Side-chain replacements in a minibinder against zinc finger SWIM domain-containing protein 7

Target, from Amphipoda (possibly a single domain of the protein): MQWMQAGTELIREAGSQYLSSGELSHDVLCCLNAVFGKSLMPALQLIDEKKVTRVTSPSGRWVFRVSGSSGVPYICLPGSAYCQCPAYKYTVVLKREAIMCKHVLAARLASEMNEVEVKEVSDLDLVDIIAGMD

Starting binder, 70 residues: NRIRKLKEKKEYLGKATEILEKLMAAAETSEKLYKMFLKLMEEAKDDMEAKITRVAYRVLLRIVKEEENN

Modelled complex:
Amino acid sequence: MQWMQAGTELIREAGSQYLSSGELSHDVLCCLNAVFGKSLMPALQLIDEKKVTRVTSPSGRWVFRVSGSSGVPYICLPGSAYCQCPAYKYTVVLKREAIMCKHVLAARLASEMNEVEVKEVSDLDLVDIIAGMD
Amino acid sequence: NRIRKLKEKKEYLGKATEILEKLMAAAETSEKLYKMFLKLMEEAKDDMEAKITRVAYRVLLRIVKEEENN
Repeated sequence: MQWMQAGTELIREAGSQYLSSGELSHDVLCCLNAVFGKSLMPALQLIDEKKVTRVTSPSGRWVFRVSGSSGVPYICLPGSAYCQCPAYKYTVVLKREAIMCKHVLAARLASEMNEVEVKEVSDLDLVDIIAGMD
Repeated sequence: NRIRKLKEKKEYLGKATEILEKLMAAAETSEKLYKMFLKLMEEAKDDMEAKITRVAYRVLLRIVKEEENN
């Protein structure tokens, strides 16, 4: 059993509970903490502050955009642990000290909880976002 | 808020890690997972430990069952 497998299913469980009851219970939060460690508290703060946006276009393609306290937006790709942020490359990939950065965790949790902000852009703007990452 | 909830149960964070580690180690089959679940439920000292154990079991059982069916 891999920690990422457990984490993925736990995020779905948390989302299901939240949609059903309107909150995340203490036991679910404890389990999330056991899996995601130091990423969890910052991820919950990002969700509380409404910093997670799903950016979509008419083609049906989309990405997550997550903004930290500095205001710098990072793009997270759906269906993967990839994030533009330095913590993805350094802490997740290189050091393997976390299975997921706070931005991806916030995006996935917010998505399962239906707590994402939504922004529609043109197909061209979405391509620019993905290609430019400016 | 949910951040306050997590801080309020800070004393359970270490136990939650231990419970998940034990269940994940037993998650080779649904039978081994169930036996560890029953053991941890018997050892639970209060309602919060029991709730954590049930959540962890439910999540890991879904994974084990999917793997057994593939």

The site was mostly helical. The binder's first helix ran from target Leu44 and Met41, past His26 and Cys30, to Trp3. Its third helix lay against target Asp27, Cys31 and the N-terminal stretch from Met1 to Glu13. All structures and binding outcomes here were computational predictions, not measurements. Each variant was built on, and compared with, the incumbent, meaning the best design up to that point.

Variant 1. Leu13Thr left predicted affinity essentially unchanged. Binder Leu13 had rested against target Cys30 and Asn33, whereas threonine made a hydrogen bond to Asn33 and lost Cys30. The polar bond may have offset the lost nonpolar contact. The starting design remained the incumbent.

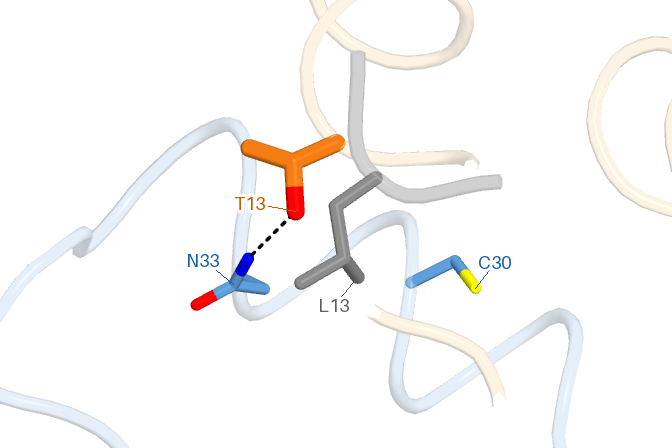
Leu13Thr beside target Cys30 and Asn33, with the old side chain in gray, the new one in orange and target residues in blue. Here and below, any dashes link polar atoms that lie close in one sampled model; some don't hold up in repeat predictions, and the text doesn't count them.

Variant 2. Met24Trp weakened the modelled interaction. Binder Met24 had nestled among target Met1, Trp3 and Ala6. Tryptophan kept Ala6 and reached Gln2 but gave up Met1 and Trp3, and binder Leu60 also lost Met1. A flexible chain probably fitted this nonpolar cluster better than a broad, rigid ring.

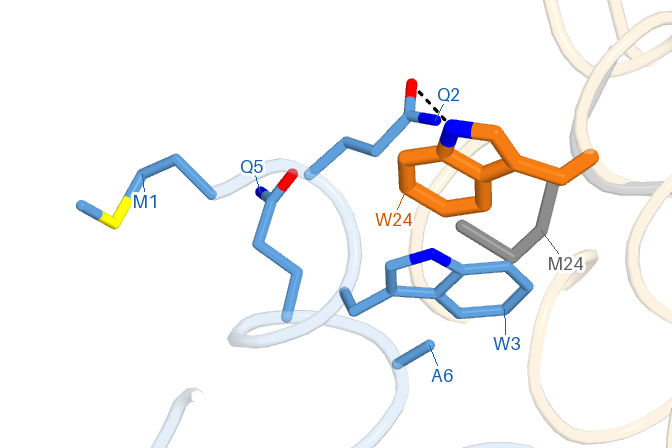
Met24Trp with target Met1, Gln2, Trp3, Gln5 and Ala6.

Variant 3. With Ile3Leu, predicted affinity fell. Binder Ile3 had touched target Met41, Leu44 and Gln45, and leucine no longer reached Leu44. The hydrogen bond from binder Glu8 to target His26 also disappeared. Since the two side chains are isomers, the position of the branch seemed to matter more than size.

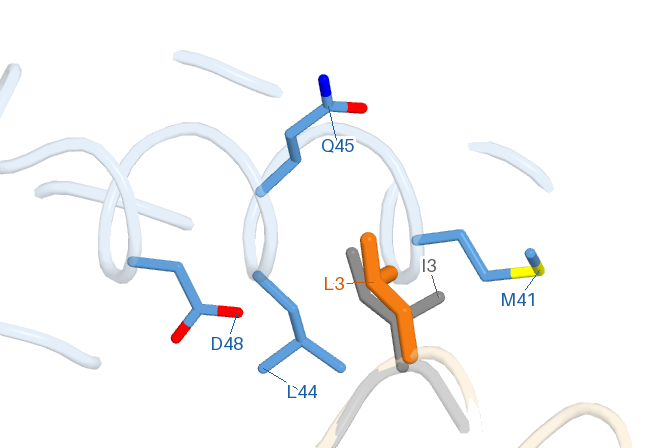
Ile3Leu with target Met41, Leu44, Gln45 and Asp48.

Variant 4. Tyr12Ser was expected to hurt binding. Binder Tyr12 had only grazed target Cys30, and serine made similarly faint contact with His26 and Cys30. The clearer change was at binder Lys5, which lost its hydrogen bond to the backbone of target Leu24 and its contacts with His26 and Leu29. The ring may have helped position the first helix indirectly.

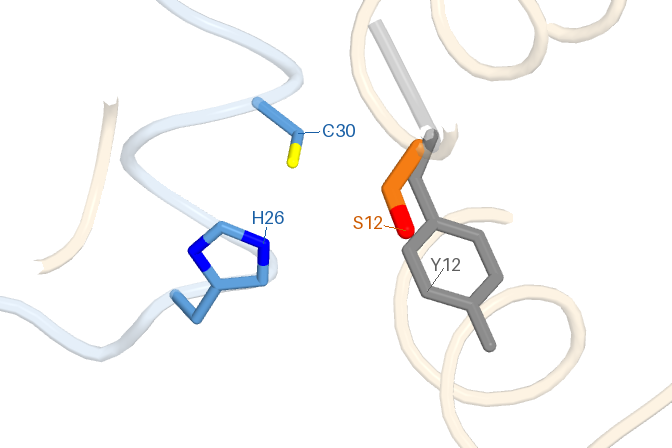
Tyr12Ser with target His26 and Cys30.

Variant 5. Ile63Val strengthened the modelled interaction, and the variant became the incumbent. Valine, shorter by one carbon, kept the isoleucine's contacts with target Met1, Gln5 and Glu9. Elsewhere, binder Leu20 gained contact with target Ala34, and binder Arg62 settled against target Glu9. A small adjustment in seating was possible, but the contacts at position 63 did not themselves explain the gain.

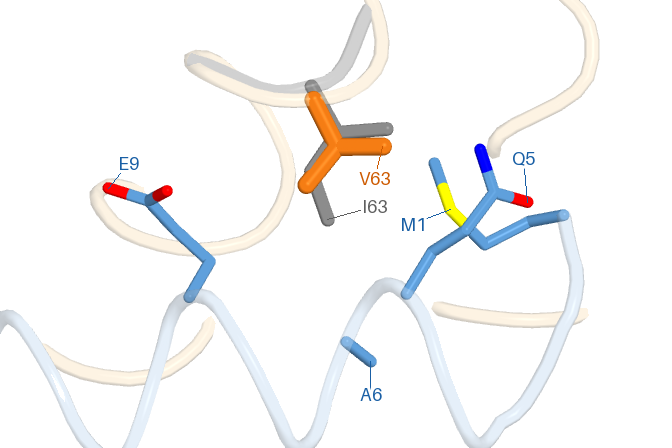
Ile63Val with target Met1, Gln5, Ala6 and Glu9.

Variant 6. Val59Leu lowered predicted affinity sharply. Binder Val59 had sat against target Glu9, Leu10 and Glu13. Leucine kept Leu10 but left both glutamates for Ala6, which neighbouring binder Leu60 then lost. Binder Lys5 also parted from target Leu29. The longer side chain apparently crowded a spot suited to compact valine.

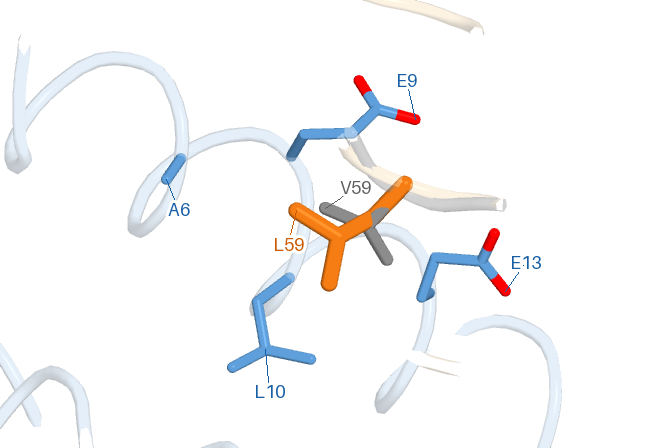
Val59Leu with target Ala6, Glu9, Leu10 and Glu13.

Variant 7. The modelled interaction grew weaker with Lys7Glu. Both the old and the new side chain lay against target Met41, but binder Ile3 lost target Leu44, while binder Arg2 gained target Leu24. Glutamate has a shorter hydrocarbon stem than lysine and so probably offered the methionine a poorer surface, with its charge closer by.

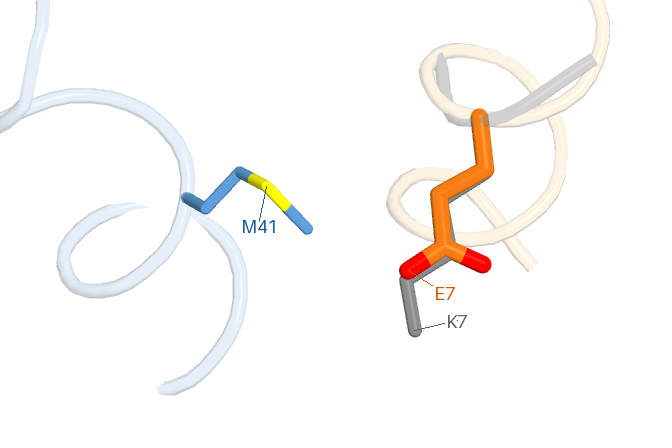
Lys7Glu with target Met41.

Variant 8. Val63Thr was expected to hurt binding severely. Of the valine's partners, target Met1, Gln5 and Glu9, threonine kept only Gln5, and the salt bridge from binder Arg62 to target Glu9 broke. Binder Arg2 gained target Leu24 and Met113 at the far end. Threonine resembles valine with a hydroxyl in place of a methyl, so the result suggested a need for nonpolar character here.

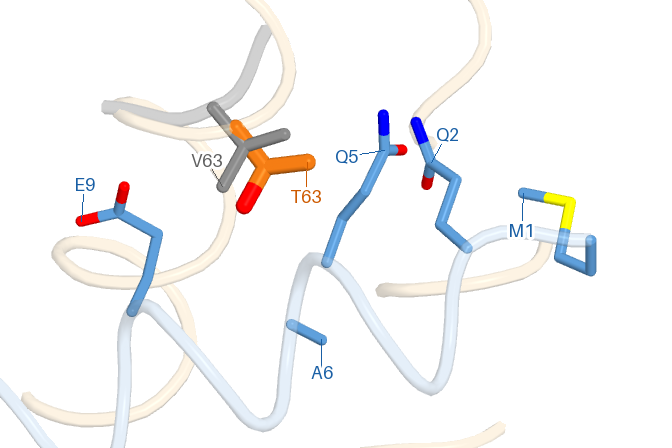
Val63Thr with target Met1, Gln2, Gln5, Ala6 and Glu9.

Variant 9. Thr17Ile produced a large fall in predicted affinity. Isoleucine pressed against target Ala34, which binder Thr17 had only brushed. However, binder Lys5 and Glu8 lost their hydrogen bonds to the target's Leu24 backbone and His26, respectively, and binder Leu13 left target Cys30. The added bulk may have nudged the first helix away from its other partners.

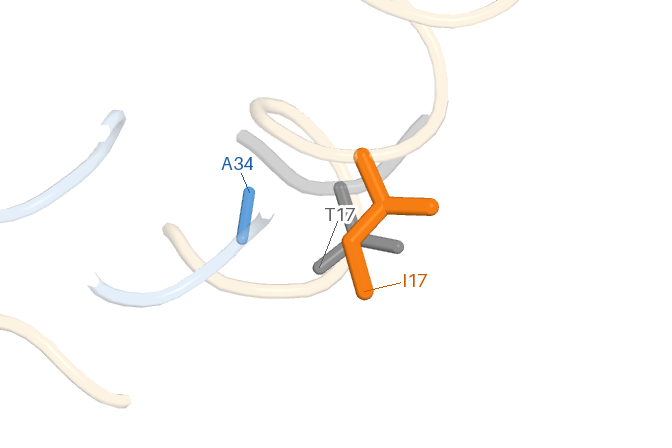
Thr17Ile with target Ala34.

Variant 10. Leu6Ala made the modelled interaction much weaker. Binder Leu6 had spanned target Leu29, Leu40 and Met41, whereas alanine reached only Met41. Binder Arg2 and Ile3 both lost target Leu44, and new contacts, including a hydrogen bond from Arg2 to target Tyr18, did not compensate. A lone methyl probably left this hydrophobic patch underfilled.

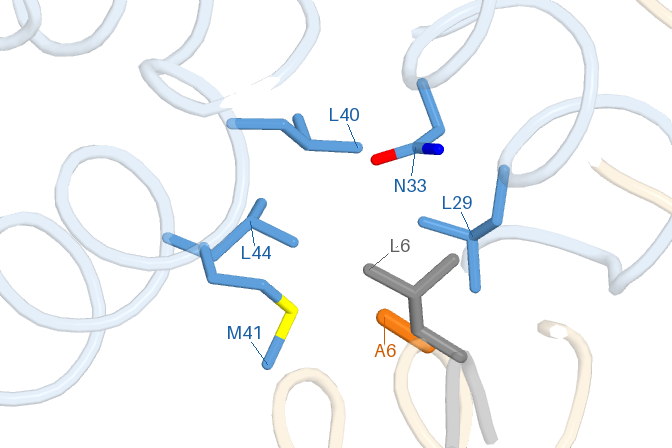
Leu6Ala with target Leu29, Asn33, Leu40, Met41 and Leu44.

Variant 11. Predicted affinity rose with Lys7Leu, which joined Ile63Val in a new incumbent. Like lysine, leucine lay against target Met41. Binder Lys5 gained contact with target Ser25 and a backbone hydrogen bond with His26, and binder Leu20 gained target Val35, although binder Leu6 lost target Leu40. The order of leucine, then lysine, then glutamate suggested that Met41 favored a nonpolar neighbour.

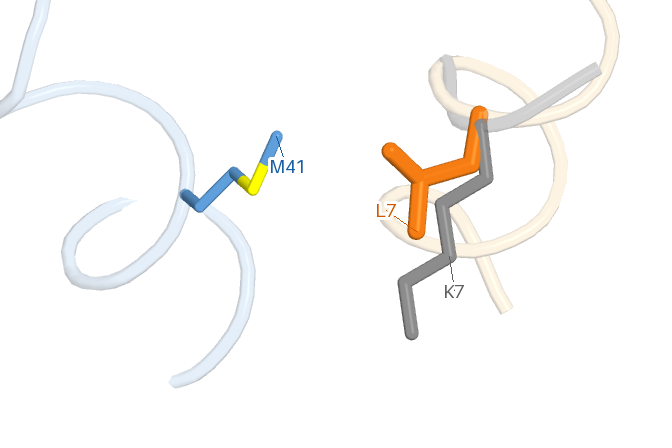
Lys7Leu with target Met41.

Variant 12. Thr17Ile, now on the incumbent carrying Leu7, again weakened the modelled interaction, though less severely. Isoleucine once more made firm contact with target Ala34, and this time the loss was binder Val64's contact with target Met1. The differing losses left the mechanism uncertain, but closer contact with Ala34 from this position was not expected to help in either background.

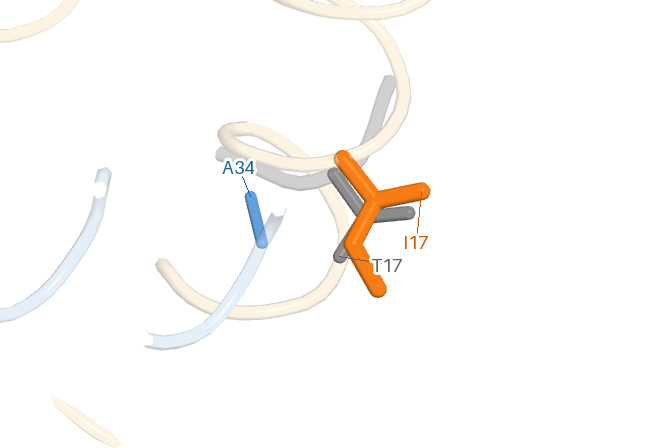
Thr17Ile in the Leu7 background, with target Ala34.

Variant 13. Lys51Glu had no appreciable effect on predicted affinity, and the incumbent was kept. Binder Lys51 had leaned on target Asp27 without forming a salt bridge. Glutamate held that contact while bringing a like charge close. The tolerance suggested that charge mattered little here, perhaps because water screened it.

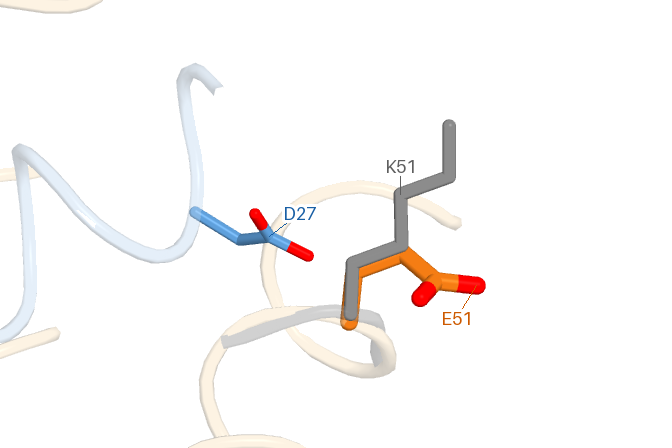
Lys51Glu with target Asp27.

Variant 14. With Leu60Asn, the modelled interaction became far weaker. Binder Leu60 had covered target Ala6, whereas asparagine made no lasting contact with the target. Binder Val59 picked up Ala6, but the first helix lost contacts with target Leu44 and Ser25 and a hydrogen bond to His26. A polar amide that also favors helices less than leucine was probably a poor substitute on this nonpolar surface.

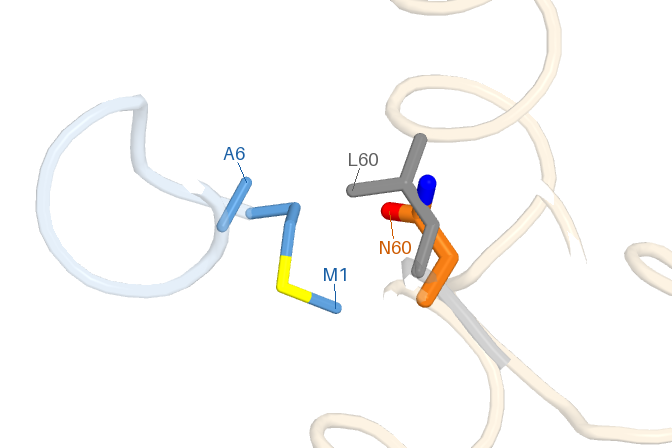
Leu60Asn with target Met1 and Ala6.

Variant 15. Val63Ile, which restored the original residue, left predicted affinity about level. Both side chains touched target Met1, Gln5 and Glu9, although binder Val64 lost Met1. Valine was retained, but the advantage seen in variant 5 was not evident with Leu7 present. The firmer inference was that either branched hydrocarbon suited the position, unlike threonine.

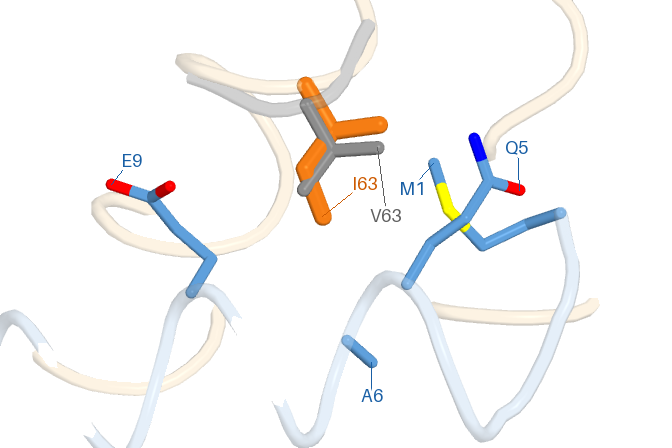
Val63Ile with target Met1, Gln5, Ala6 and Glu9.

Variant 16. Arg2Met was expected neither to help nor to hurt, and was not carried forward. Binder Arg2 had formed a salt bridge and a backbone hydrogen bond with target Asp48, hydrogen bonded to Tyr18 and touched Leu44. Methionine instead lay among target Leu24, Leu44, Ile47 and Met113. This mixed surface appeared to accept polar bonding and hydrophobic contact about equally.

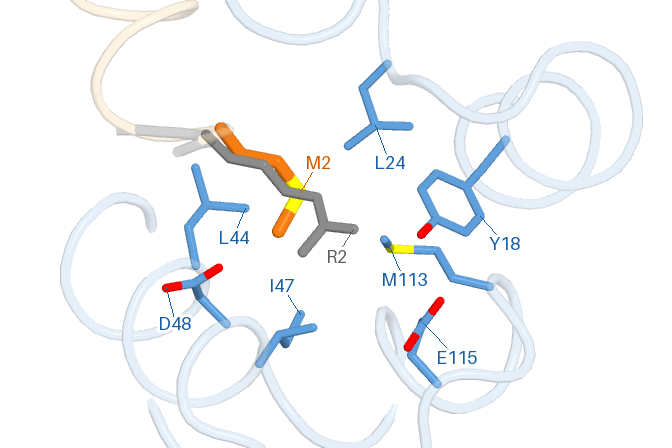
Arg2Met with target Tyr18, Leu24, Leu44, Ile47, Asp48 and Met113.

Variant 17. The modelled interaction held roughly steady with Glu66Asp, so the incumbent stood. Binder Glu66 had placed its negative charge near target Glu9, while the shorter aspartate had no persistent target contact. Removing that close approach brought no clear benefit, which suggested that any repulsion had been minor.

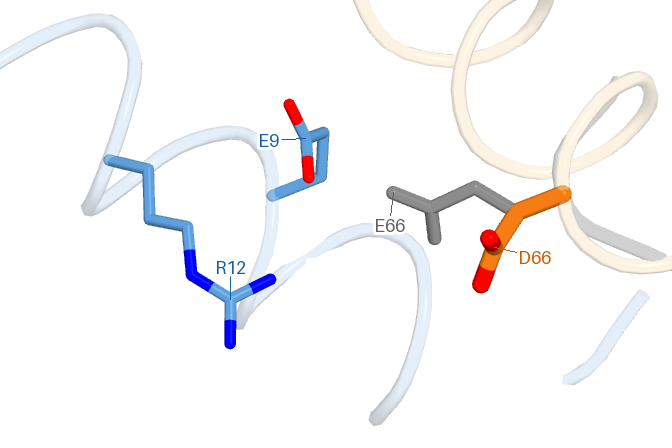
Glu66Asp with target Glu9 and Arg12.

Variant 18. Leu6Met reduced predicted affinity. Binder Leu6 had contacted target Leu29 and Met41, but methionine lay against Glu23 and Leu24 in a shifted pose. Binder Arg2 lost target Leu44 and its salt bridge to Asp48, and binder Ile3 moved from target Met41 to Tyr18 and Asp48. Taken with the alanine variant, this suggested that the position needed leucine's shape as well as its hydrophobicity.

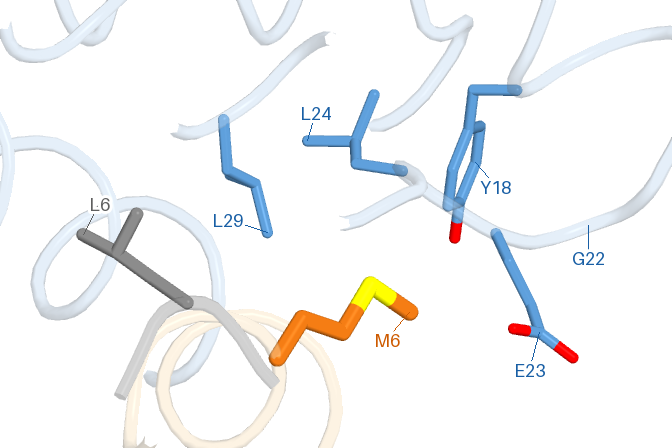
Leu6Met with target Tyr18, Gly22, Glu23, Leu24 and Leu29, the old binder overlaid on the new pose.

Variant 19. Ala16Trp caused a steep drop in predicted affinity. Binder Ala16 had sat directly against target Cys30. With tryptophan, the complex could not be modelled reliably, so no new contacts could be assigned. The likeliest explanation was that a large ring did not fit where a methyl group had met the target helix.

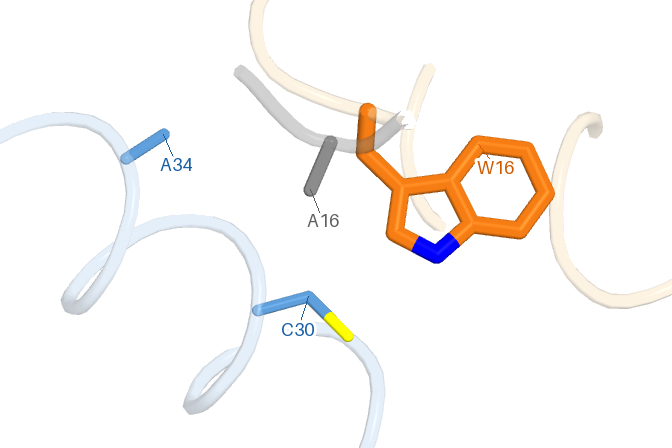
Ala16Trp with target Cys30 and Ala34.

The best design overall was variant 11, carrying Lys7Leu + Ile63Val. Its predicted affinity was far higher than that of the starting binder, and its interface was modelled with confidence.

Final binder: NRIRKLLEKKEYLGKATEILEKLMAAAETSEKLYKMFLKLMEEAKDDMEAKITRVAYRVLLRVVKEEENN

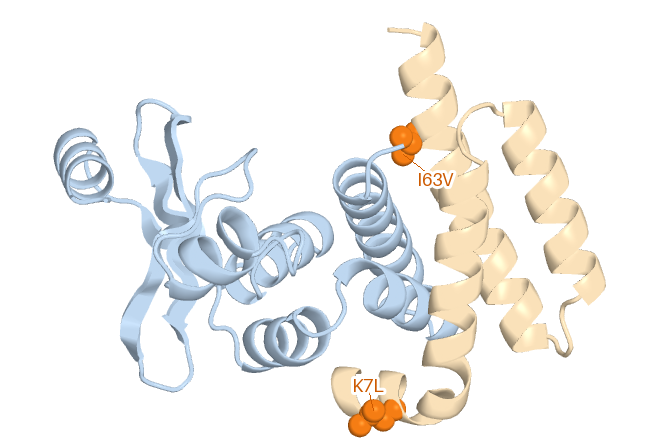
The final complex, with the target in pale blue, the binder in pale orange and the side chains that differ from the start as orange spheres.

On the binder's first helix, the predictions favored closely fitted nonpolar side chains: Ile3 against target Met41 and Leu44, Leu6 against Leu29 and Met41, and Leu7 against Met41. Further along, they favored small Ala16 at target Cys30, threonine at 17 near Ala34, and flexible Met24 among Met1, Trp3 and Ala6. Binder Tyr12 was worth keeping despite its slight direct contact.

On the third helix, they favored compact Val59 at target Leu10, Leu60 over Ala6, and valine or isoleucine at 63 beside Met1. Salt bridges from binder Lys5 to target Glu23, Arg58 to Glu13, and Arg62 to Glu9 and Glu13 accompanied these contacts, although those binder residues were never replaced. Binder positions 2, 13, 51 and 66 tolerated the alternatives tried.

The changes to avoid, by these predictions, were added bulk at binder positions 16, 17, 24 and 59, smaller side chains at 6 and 12, altered shape at 3 and 6, an acid at 7, and polar side chains at 60 and 63.